The target was a ferritin from Chloroflexota, possibly one domain of the protein: MISEQMTSALNQQAAEEAYASSVYLSMALWCDAQGYEGAARYLAASSQEEREHMEKFLQYVVDQDSPARVLAVPEPPHEFNSLPEIMKSVLELEMDVARKIHRIVDLAIAEKDHATWNWLQWFVAEQRDAEIKARNILDRIEVIGTDATGLYEIDKMLGKMAKSEEA

The starting design was a 66-residue minibinder: MNEAFAKRLDAMLNSGDYSESVLDEFIELISLARDSGDEELLSAAISYYLEYADQYDEYQRARRRR

Backbone model:
């Protein structure tokens, strides 16, 4: 059984994952409207991953016999400046999610909640991989460039990445 | 000409040399292709770079498993 403070932190983190999912979906819809079909597929897949993360947090609270609650989330942004700026925002979003997860890890350590600490380690690893992936994409964008040919190749790269992750 | 450029890209991709110097060479070739105004050449240079970058990343991951 987990503490009331941990229950609250985990329910709030589920809401943070839901918000991240909604931001990714909004980005995907914008990319699709601009004709960036590859980017749209990549970001829609990212949205689904965050939805699954939300569900994992809520299920863990249920499994600990604590009250799981679906909390309110804010409306995501709907307008974006460019595909390269979206990808910078992706890195920032993943870093922010990681920081919030690390605060819950700190709480688990402070409470000597070994089960929750152990369960959280999957997310710690997931967030590290997400940041590396986002940084690699940004590094490639810097090489490719953001002229018309560059944007076309960025979109194609993201579509290819989305397909390989579906396997 | 364009055939020589493509052959150079292909040789670099298949060199088996996964180093920062080869990455830097791809970056230089992309810059040259962009400056030329030849969009087909630029698209090819970027496509070869992206293929190499995928191989480079896989090479680095394989080394870490050791």
């Amino acid at each position: 059984m987990i503490s009331e403070q941990m229950t609250s932190a985990l329910n709030q983190q589920a809401a943070e994952e839901a918000y991240a999912s909604s931001v990714y979906l909004s980005m995907a819809l914008w990319c699709d409207a601009q004709g960036y079909e590859g980017a749209a597929r990549y970001l829609a897949a990212s949205s689904q991953e965050e939805r699954e993360h939300m569900e994992k947090f809520l299920q863990y609270v249920v499994d600990q016999d604590s009250p799981a609650r679906v909390l309110a989330v804010p409306e995501p942004p709907h307008e974006f400046n460019s595909l390269p700026e979206i990808m910078k925002s992706v890195l920032e979003l993943e870093m922010d999610v990681a920081r919030k997860i690390h605060r819950i890890v700190d709480l688990a350590i402070a409470e000597k909640d070994h089960a929750t600490w152990n369960w959280l380690q999957w997310f710690v690893a997931e967030q590290r991989d997400a940041e590396i992936k986002a940084r690699n994409i940004l590094d490639r964008i810097e090489v490719i460039g953001t002229d018309a040919t560059g944007l076309y190749e960025i979109d194609k790269m993201l579509g290819k990445m989305a397909k390989s992750e579906e396997a | 000409m364009n055939e020589a450029f493509a052959k150079r890209l292909d040789a670099m991709l298949n060199s088996g040399d996964y180093s920062e110097s080869v990455l830097d060479e791809f970056i230089e070739l992309i810059s040259l292709a962009r400056d030329s105004g030849d969009e087909e050449l630029l698209s090819a240079a970027i496509s070869y770079y992206l293929e190499y970058a995928d191989q480079y990343d896989e090479y680095q991951r394989a080394r870490r498993r050791r």

The site was a largely helical stretch of ferritin where nonpolar V143, I144 and M157 lay among polar R140, T149 and E153, with D147 in a loop. The binder faced it with its second and third helices. Throughout, residues numbered up to 66 are the binder's, and higher numbers are the target's. All structures and outcomes were computed, with binding judged from modelled complexes rather than measured. Each step was made from, and compared with, the best design so far, called the working design.

Step 1 was R34E+L50Y+A53F+D57W. R34 had formed a salt bridge with D147 and a hydrogen bond to the backbone of I144. L50 had rested against R140, I144 and M157, while A53 grazed R140 and D57 paired with its charge. Predicted binding was far weaker, and the binder could not be placed reliably. Glutamate may have repelled D147, and the new aromatic rings may have crowded the interface.

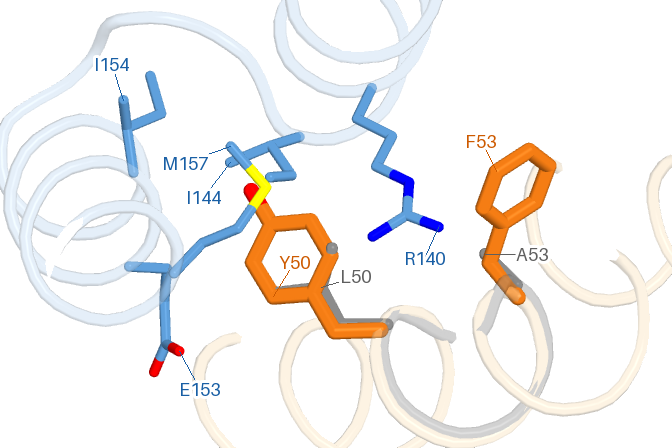
L50Y and A53F are overlaid on the earlier pose near R140, I144 and M157, with old side chains gray, new ones orange and target residues blue. Here and below, any dashes link polar atoms that lie close in one sampled model; some don't hold up in repeat predictions, and the text doesn't count them.

In step 2, L42Y+I46N+L50I+D54H, L42 had leaned on T149, I46 on I144 and E153, and L50 on the patch around M157, while D54 had formed a salt bridge with R140. The variant was expected to be a much weaker binder. No dependable complex emerged. Polar asparagine against I144 and the loss of an acid beside R140 were plausible causes, but neither was tested alone.

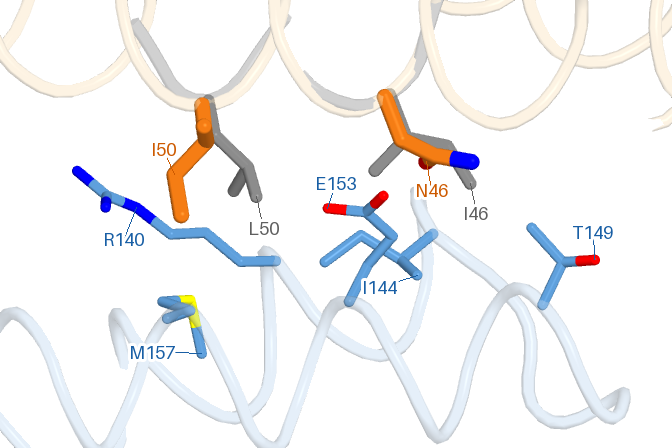
L50I and I46N are laid onto the earlier pose near I144, E153 and M157.

Step 3 made L13Y+D57N+A62E+R66Q. Only D57, through its salt bridge to R140, had held a steady target contact. Predicted binding was weaker. N57 merely brushed N136 and R140, and the other new residues stayed clear of the target. The lost charge pair may have contributed, but so may the substitutions outside the interface.

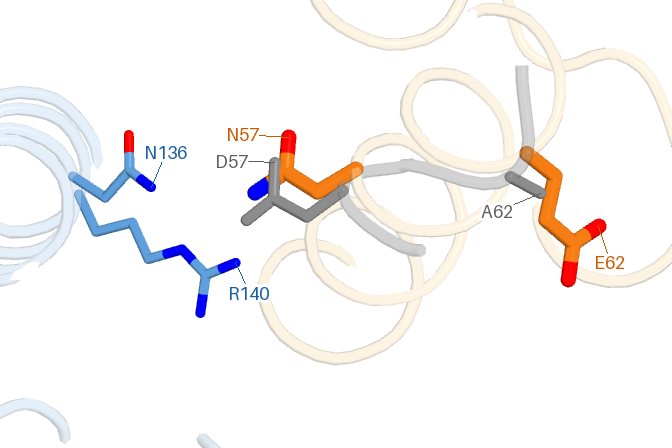
D57N and A62E are shown with target residues N136 and R140.

Step 4, R34Y+I46Y+Y49D+L50R, replaced the arginine at D147, the aliphatic residues against I144, and Y49, which had lain on V143. Binding was predicted to weaken sharply, and the binder's position became uncertain. Putting charged groups against a nonpolar patch probably cost desolvation energy, and R50 would also have sat near the like-charged R140.

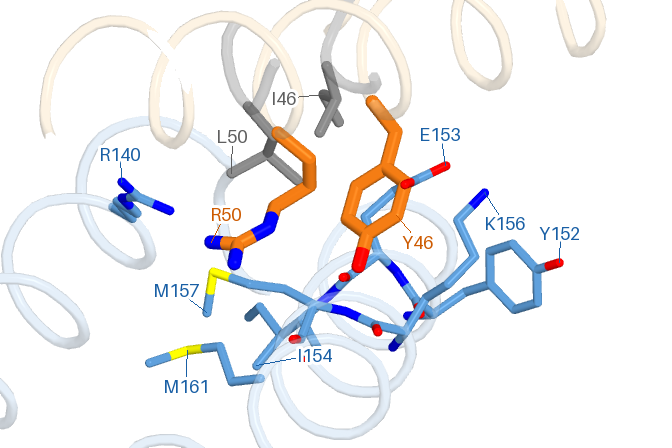
L50R and I46Y are superimposed on the earlier pose near R140, E153 and M157.

Step 5, A11E+E28R+D57M, changed two residues with no steady target contact, along with D57, the partner of R140. Predicted binding was about the same, and the working design stayed. M57 settled against N136. The salt bridge from position 57 thus seemed dispensable here, perhaps because the new packing compensated, which cautioned against blaming step 3 on its loss alone.

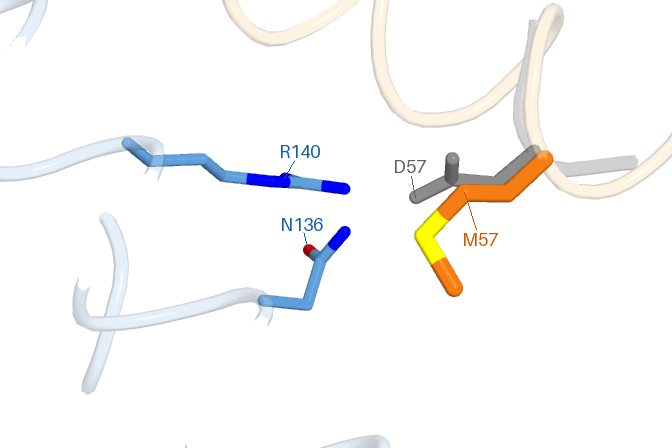
D57M is shown beside N136 and R140.

Step 6 combined I30L+R34I+S43R+A53Q. I30 had lightly touched V143, R34 had held D147 and the I144 backbone, S43 had hydrogen-bonded to E153, and A53 had skimmed R140. The result was expected to be a far weaker binder, with no trustworthy placement. An isoleucine side chain could make neither of R34's polar bonds, and the longer residues at 43 and 53 may have lacked room.

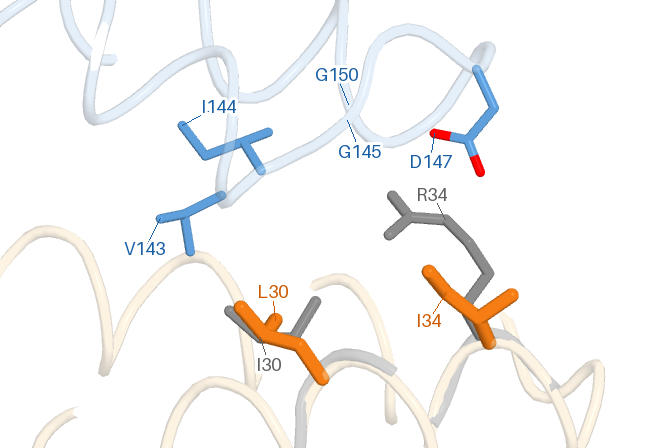
R34I and I30L are laid onto the earlier pose near V143, I144 and D147.

In step 7, R34K+S43T+L50G+D57E, the old residues had engaged D147, E153, the I144–M157 patch and R140, respectively. Predicted binding fell steeply, and the complex could not be modelled with confidence. Most of these substitutions were conservative, but glycine removed a central side chain and tends to destabilize helices. Lysine also kept arginine's charge without its broad hydrogen-bonding group.

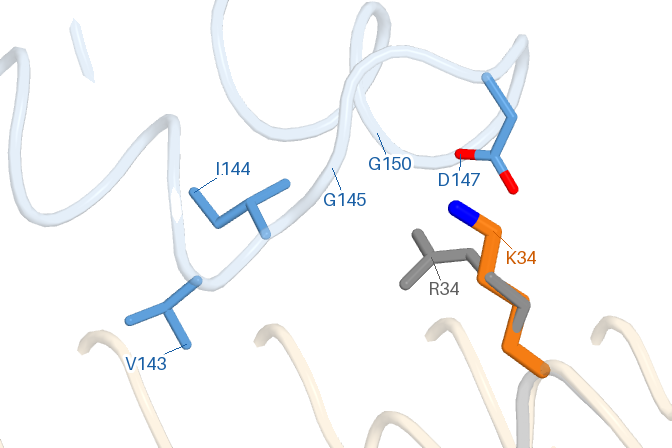
R34K is overlaid on the earlier pose near I144, G145 and D147.

Step 8 was R34Y+E39Y+S47E+A53W. Apart from R34, with its bonds to D147 and I144, these residues had made only glancing contacts: E39 with T149, S47 with E153 and K156, and A53 with R140. Much weaker binding was predicted, and no reliable arrangement was found. Possible reasons included the missing arginine, a new acid beside E153, and tryptophan's bulk.

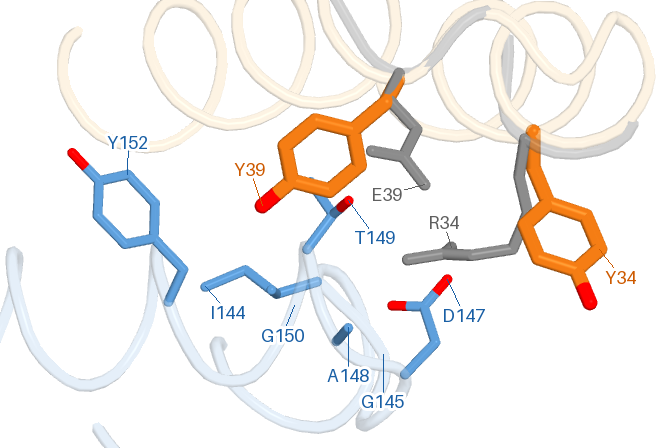
R34Y and E39Y are placed on the earlier pose near D147, T149 and Y152.

Step 9, R34W+L42N+S43N+I46M, altered the residues that had met D147, T149, E153 and I144. This variant was expected to bind far more weakly. Its placement was unreliable, as it had been whenever R34 was replaced. That pattern suggested an anchoring role for the arginine, although other substitutions always came with it.

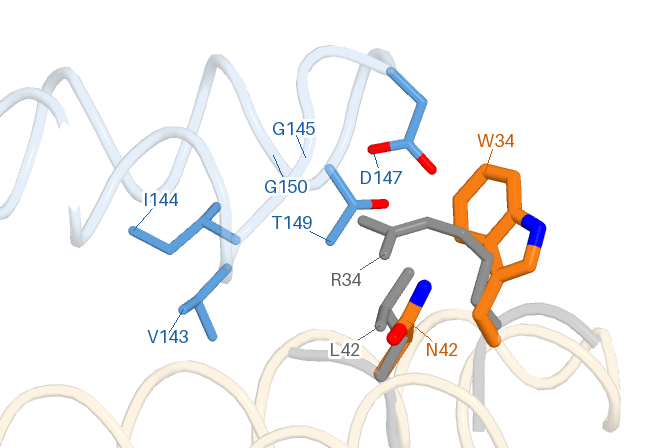
R34W and L42N are laid onto the earlier pose near I144, D147 and T149.

Step 10 made L42E+S43K+A53G, where L42 had covered T149, S43 had bonded to E153, and A53 had grazed R140. Predicted binding was much weaker. E42 lost steady contact, and K43 only brushed T149 and E153. The G53 backbone bonded to R140, R34 to the V143 backbone, and Y49 reached R140 and I144, but the R34–D147 and D54–R140 salt bridges disappeared. The interface seemed to have shifted, perhaps partly because E42 brought negative charge near D147.

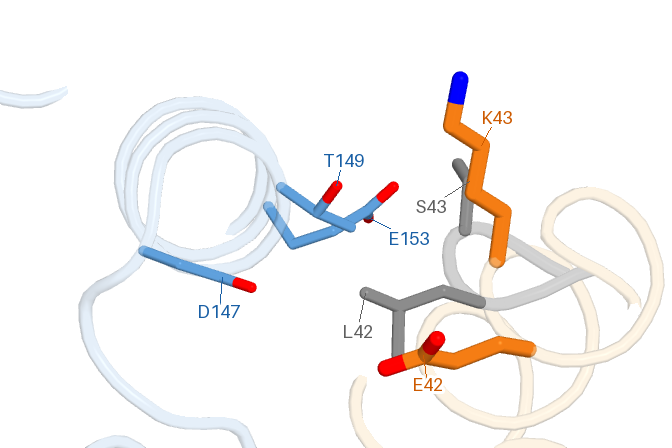
S43K and L42E are shown with D147, T149 and E153.

In step 11, M1S+A44L+L50I, only L50 had been in steady contact, touching R140, I144 and M157. Predicted binding was stronger, and this became the working design. I50 kept I144 and M157 but left R140, while Y49 now lay against R140 and I144, and A53 against R140. Isoleucine's branched shape may have let its neighbours sit closer, though L44 might have helped through helix stability. L50I had also been in step 2, where its companions may have masked any benefit.

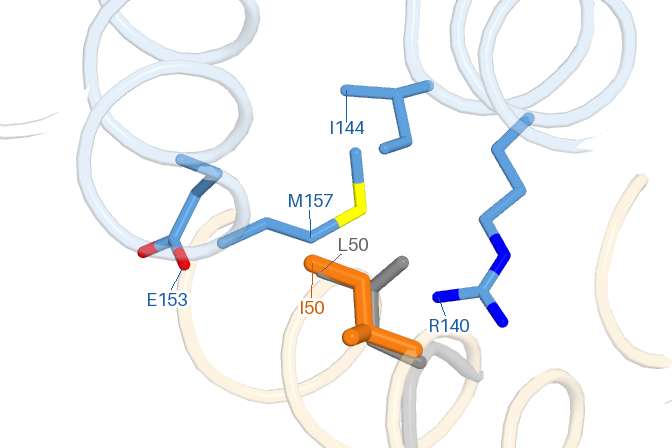
L50I is shown among R140, I144, E153 and M157.

Step 12 was M12L+E39A+S47R+Y59W. In the current working design, E39 had hydrogen-bonded to T149 and S47 to E153, while M12 and Y59 had no steady target contact. The variant was expected to be a stronger binder, and its substitutions were all carried forward. R47 lay along E153 and formed a salt bridge with it, whereas A39 only skimmed T149. The new charge pair was the most visible explanation, though it was not isolated.

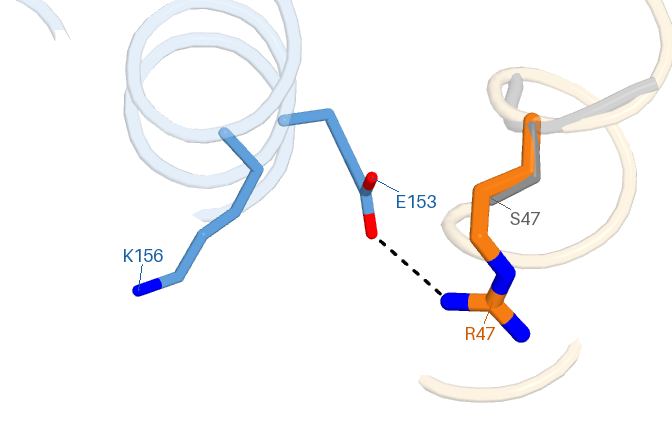
S47R is shown beside E153 and K156.

Step 13, L42R+R47H+D57S, replaced the leucine on T149 and the salt-bridging partners of E153 and R140. Predicted binding weakened greatly. R42 took over the bonds to D147 and the I144 backbone, and R34 lost them. H47 still rested on E153 and hydrogen-bonded to it, and S57 hydrogen-bonded to R140. The added arginine apparently just displaced the existing one, while charge pairs elsewhere gave way to neutral bonds.

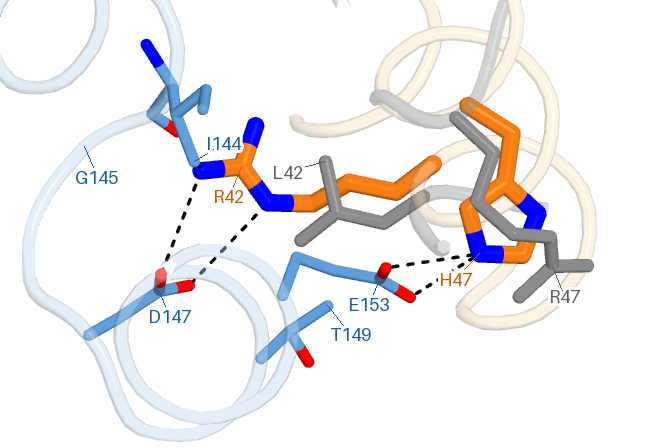
L42R and R47H are shown with I144, D147, T149 and E153.

Step 14 combined I30M+A39S+I50L+D57S. I30 had brushed V143 and I144, A39 had brushed T149, I50 had sat on I144 and M157, and D57 had paired with R140. A far weaker binder was predicted. M30 and S39 remained marginal, L50 regained R140, S57 only grazed N136 and R140, and I46 gained contact with T149. Restoring leucine and dropping the acid may both have mattered, but the contacts did not explain so large a decline.

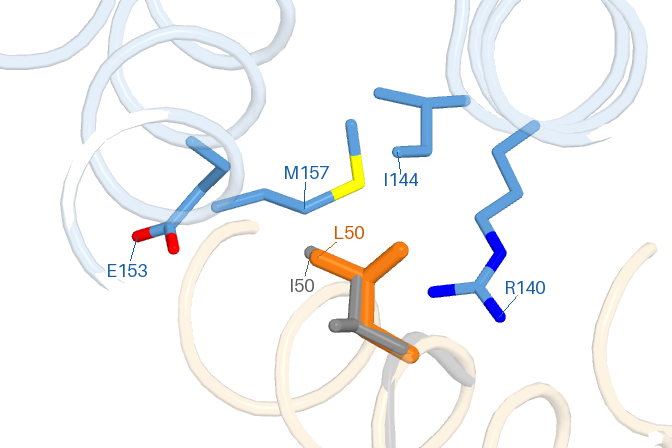
I50L is shown among R140, I144, E153 and M157.

In step 15, R34H+I50Y+D54E, the old residues had held D147 and the I144 backbone, the I144–M157 patch, and R140. Predicted binding was far weaker, with no dependable model of the complex. Histidine is shorter than arginine and mostly neutral, and tyrosine may have been too large for position 50, as in step 1.

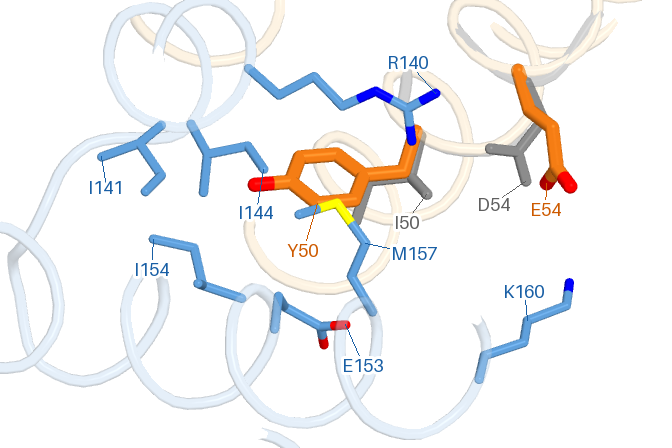
I50Y and D54E are overlaid on the earlier pose near R140, I144, M157 and K160.

Step 16 was L23I+S43V+Y49W+D54E. L23 had grazed V143, S43 had bonded to E153, Y49 had spread over R140, V143 and I144, and D54 had paired with R140. Binding was expected to be much weaker. W49 kept the tyrosine's contacts and bonded to the R140 backbone, but I23 lost steady contact, V43 only brushed T149 and E153, and E54 merely grazed R140. The A53 backbone also lost its hydrogen bond to R140. Valine has no hydroxyl, and the longer glutamate may have misplaced its charge.

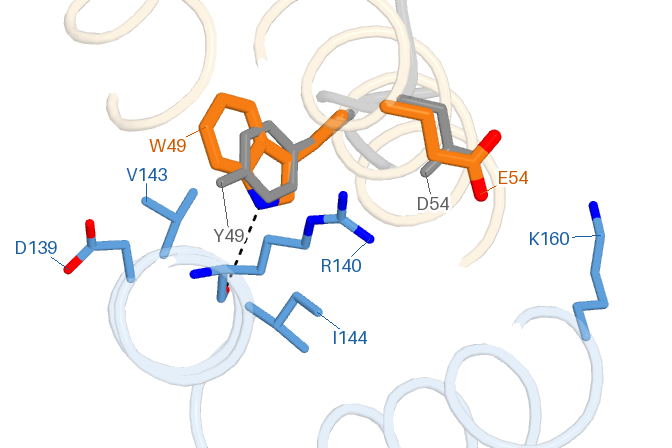
Y49W and D54E are shown with R140, V143, I144 and K160.

The best design came from step 12 and carried M1S+M12L+E39A+A44L+S47R+L50I+Y59W. Its interface was modelled confidently, and its predicted binding was far stronger than that of the starting design: SNEAFAKRLDALLNSGDYSESVLDEFIELISLARDSGDAELLSLAIRYYIEYADQYDEWQRARRRR

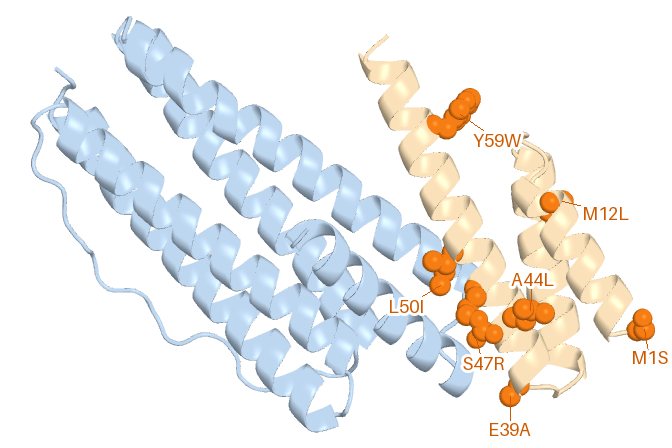
The whole final complex is shown with the target pale blue, the binder pale orange, and side chains that differ from the start as orange spheres.

Although no substitution was tested alone, the predictions favored a nonpolar centre ringed by matched polar partners. In the centre, I27, I46, Y49 and I50 covered the target's V143, I144 and M157, with L42 on T149. Medium-sized aliphatic side chains suited 42, 46 and 50, with an aromatic ring at 49 and a small alanine at 53, close against R140.

Around that centre, the models favored arginine at 34 for D147 and the I144 backbone, serine at 43 and arginine at 47 for E153, and aspartate at 54 for R140. E51 also paired with K160 in the best design. Position 57 seemed more flexible, since methionine could stand in for aspartate in one variant.

The predictions disfavored variants that replaced R34, put charge at 42, enlarged 43 or 53, or placed glycine, arginine or tyrosine at 50. Even keeping the charge, as in R34K or D54E, did not protect a variant, which suggested that this site needed the right reach and shape as well.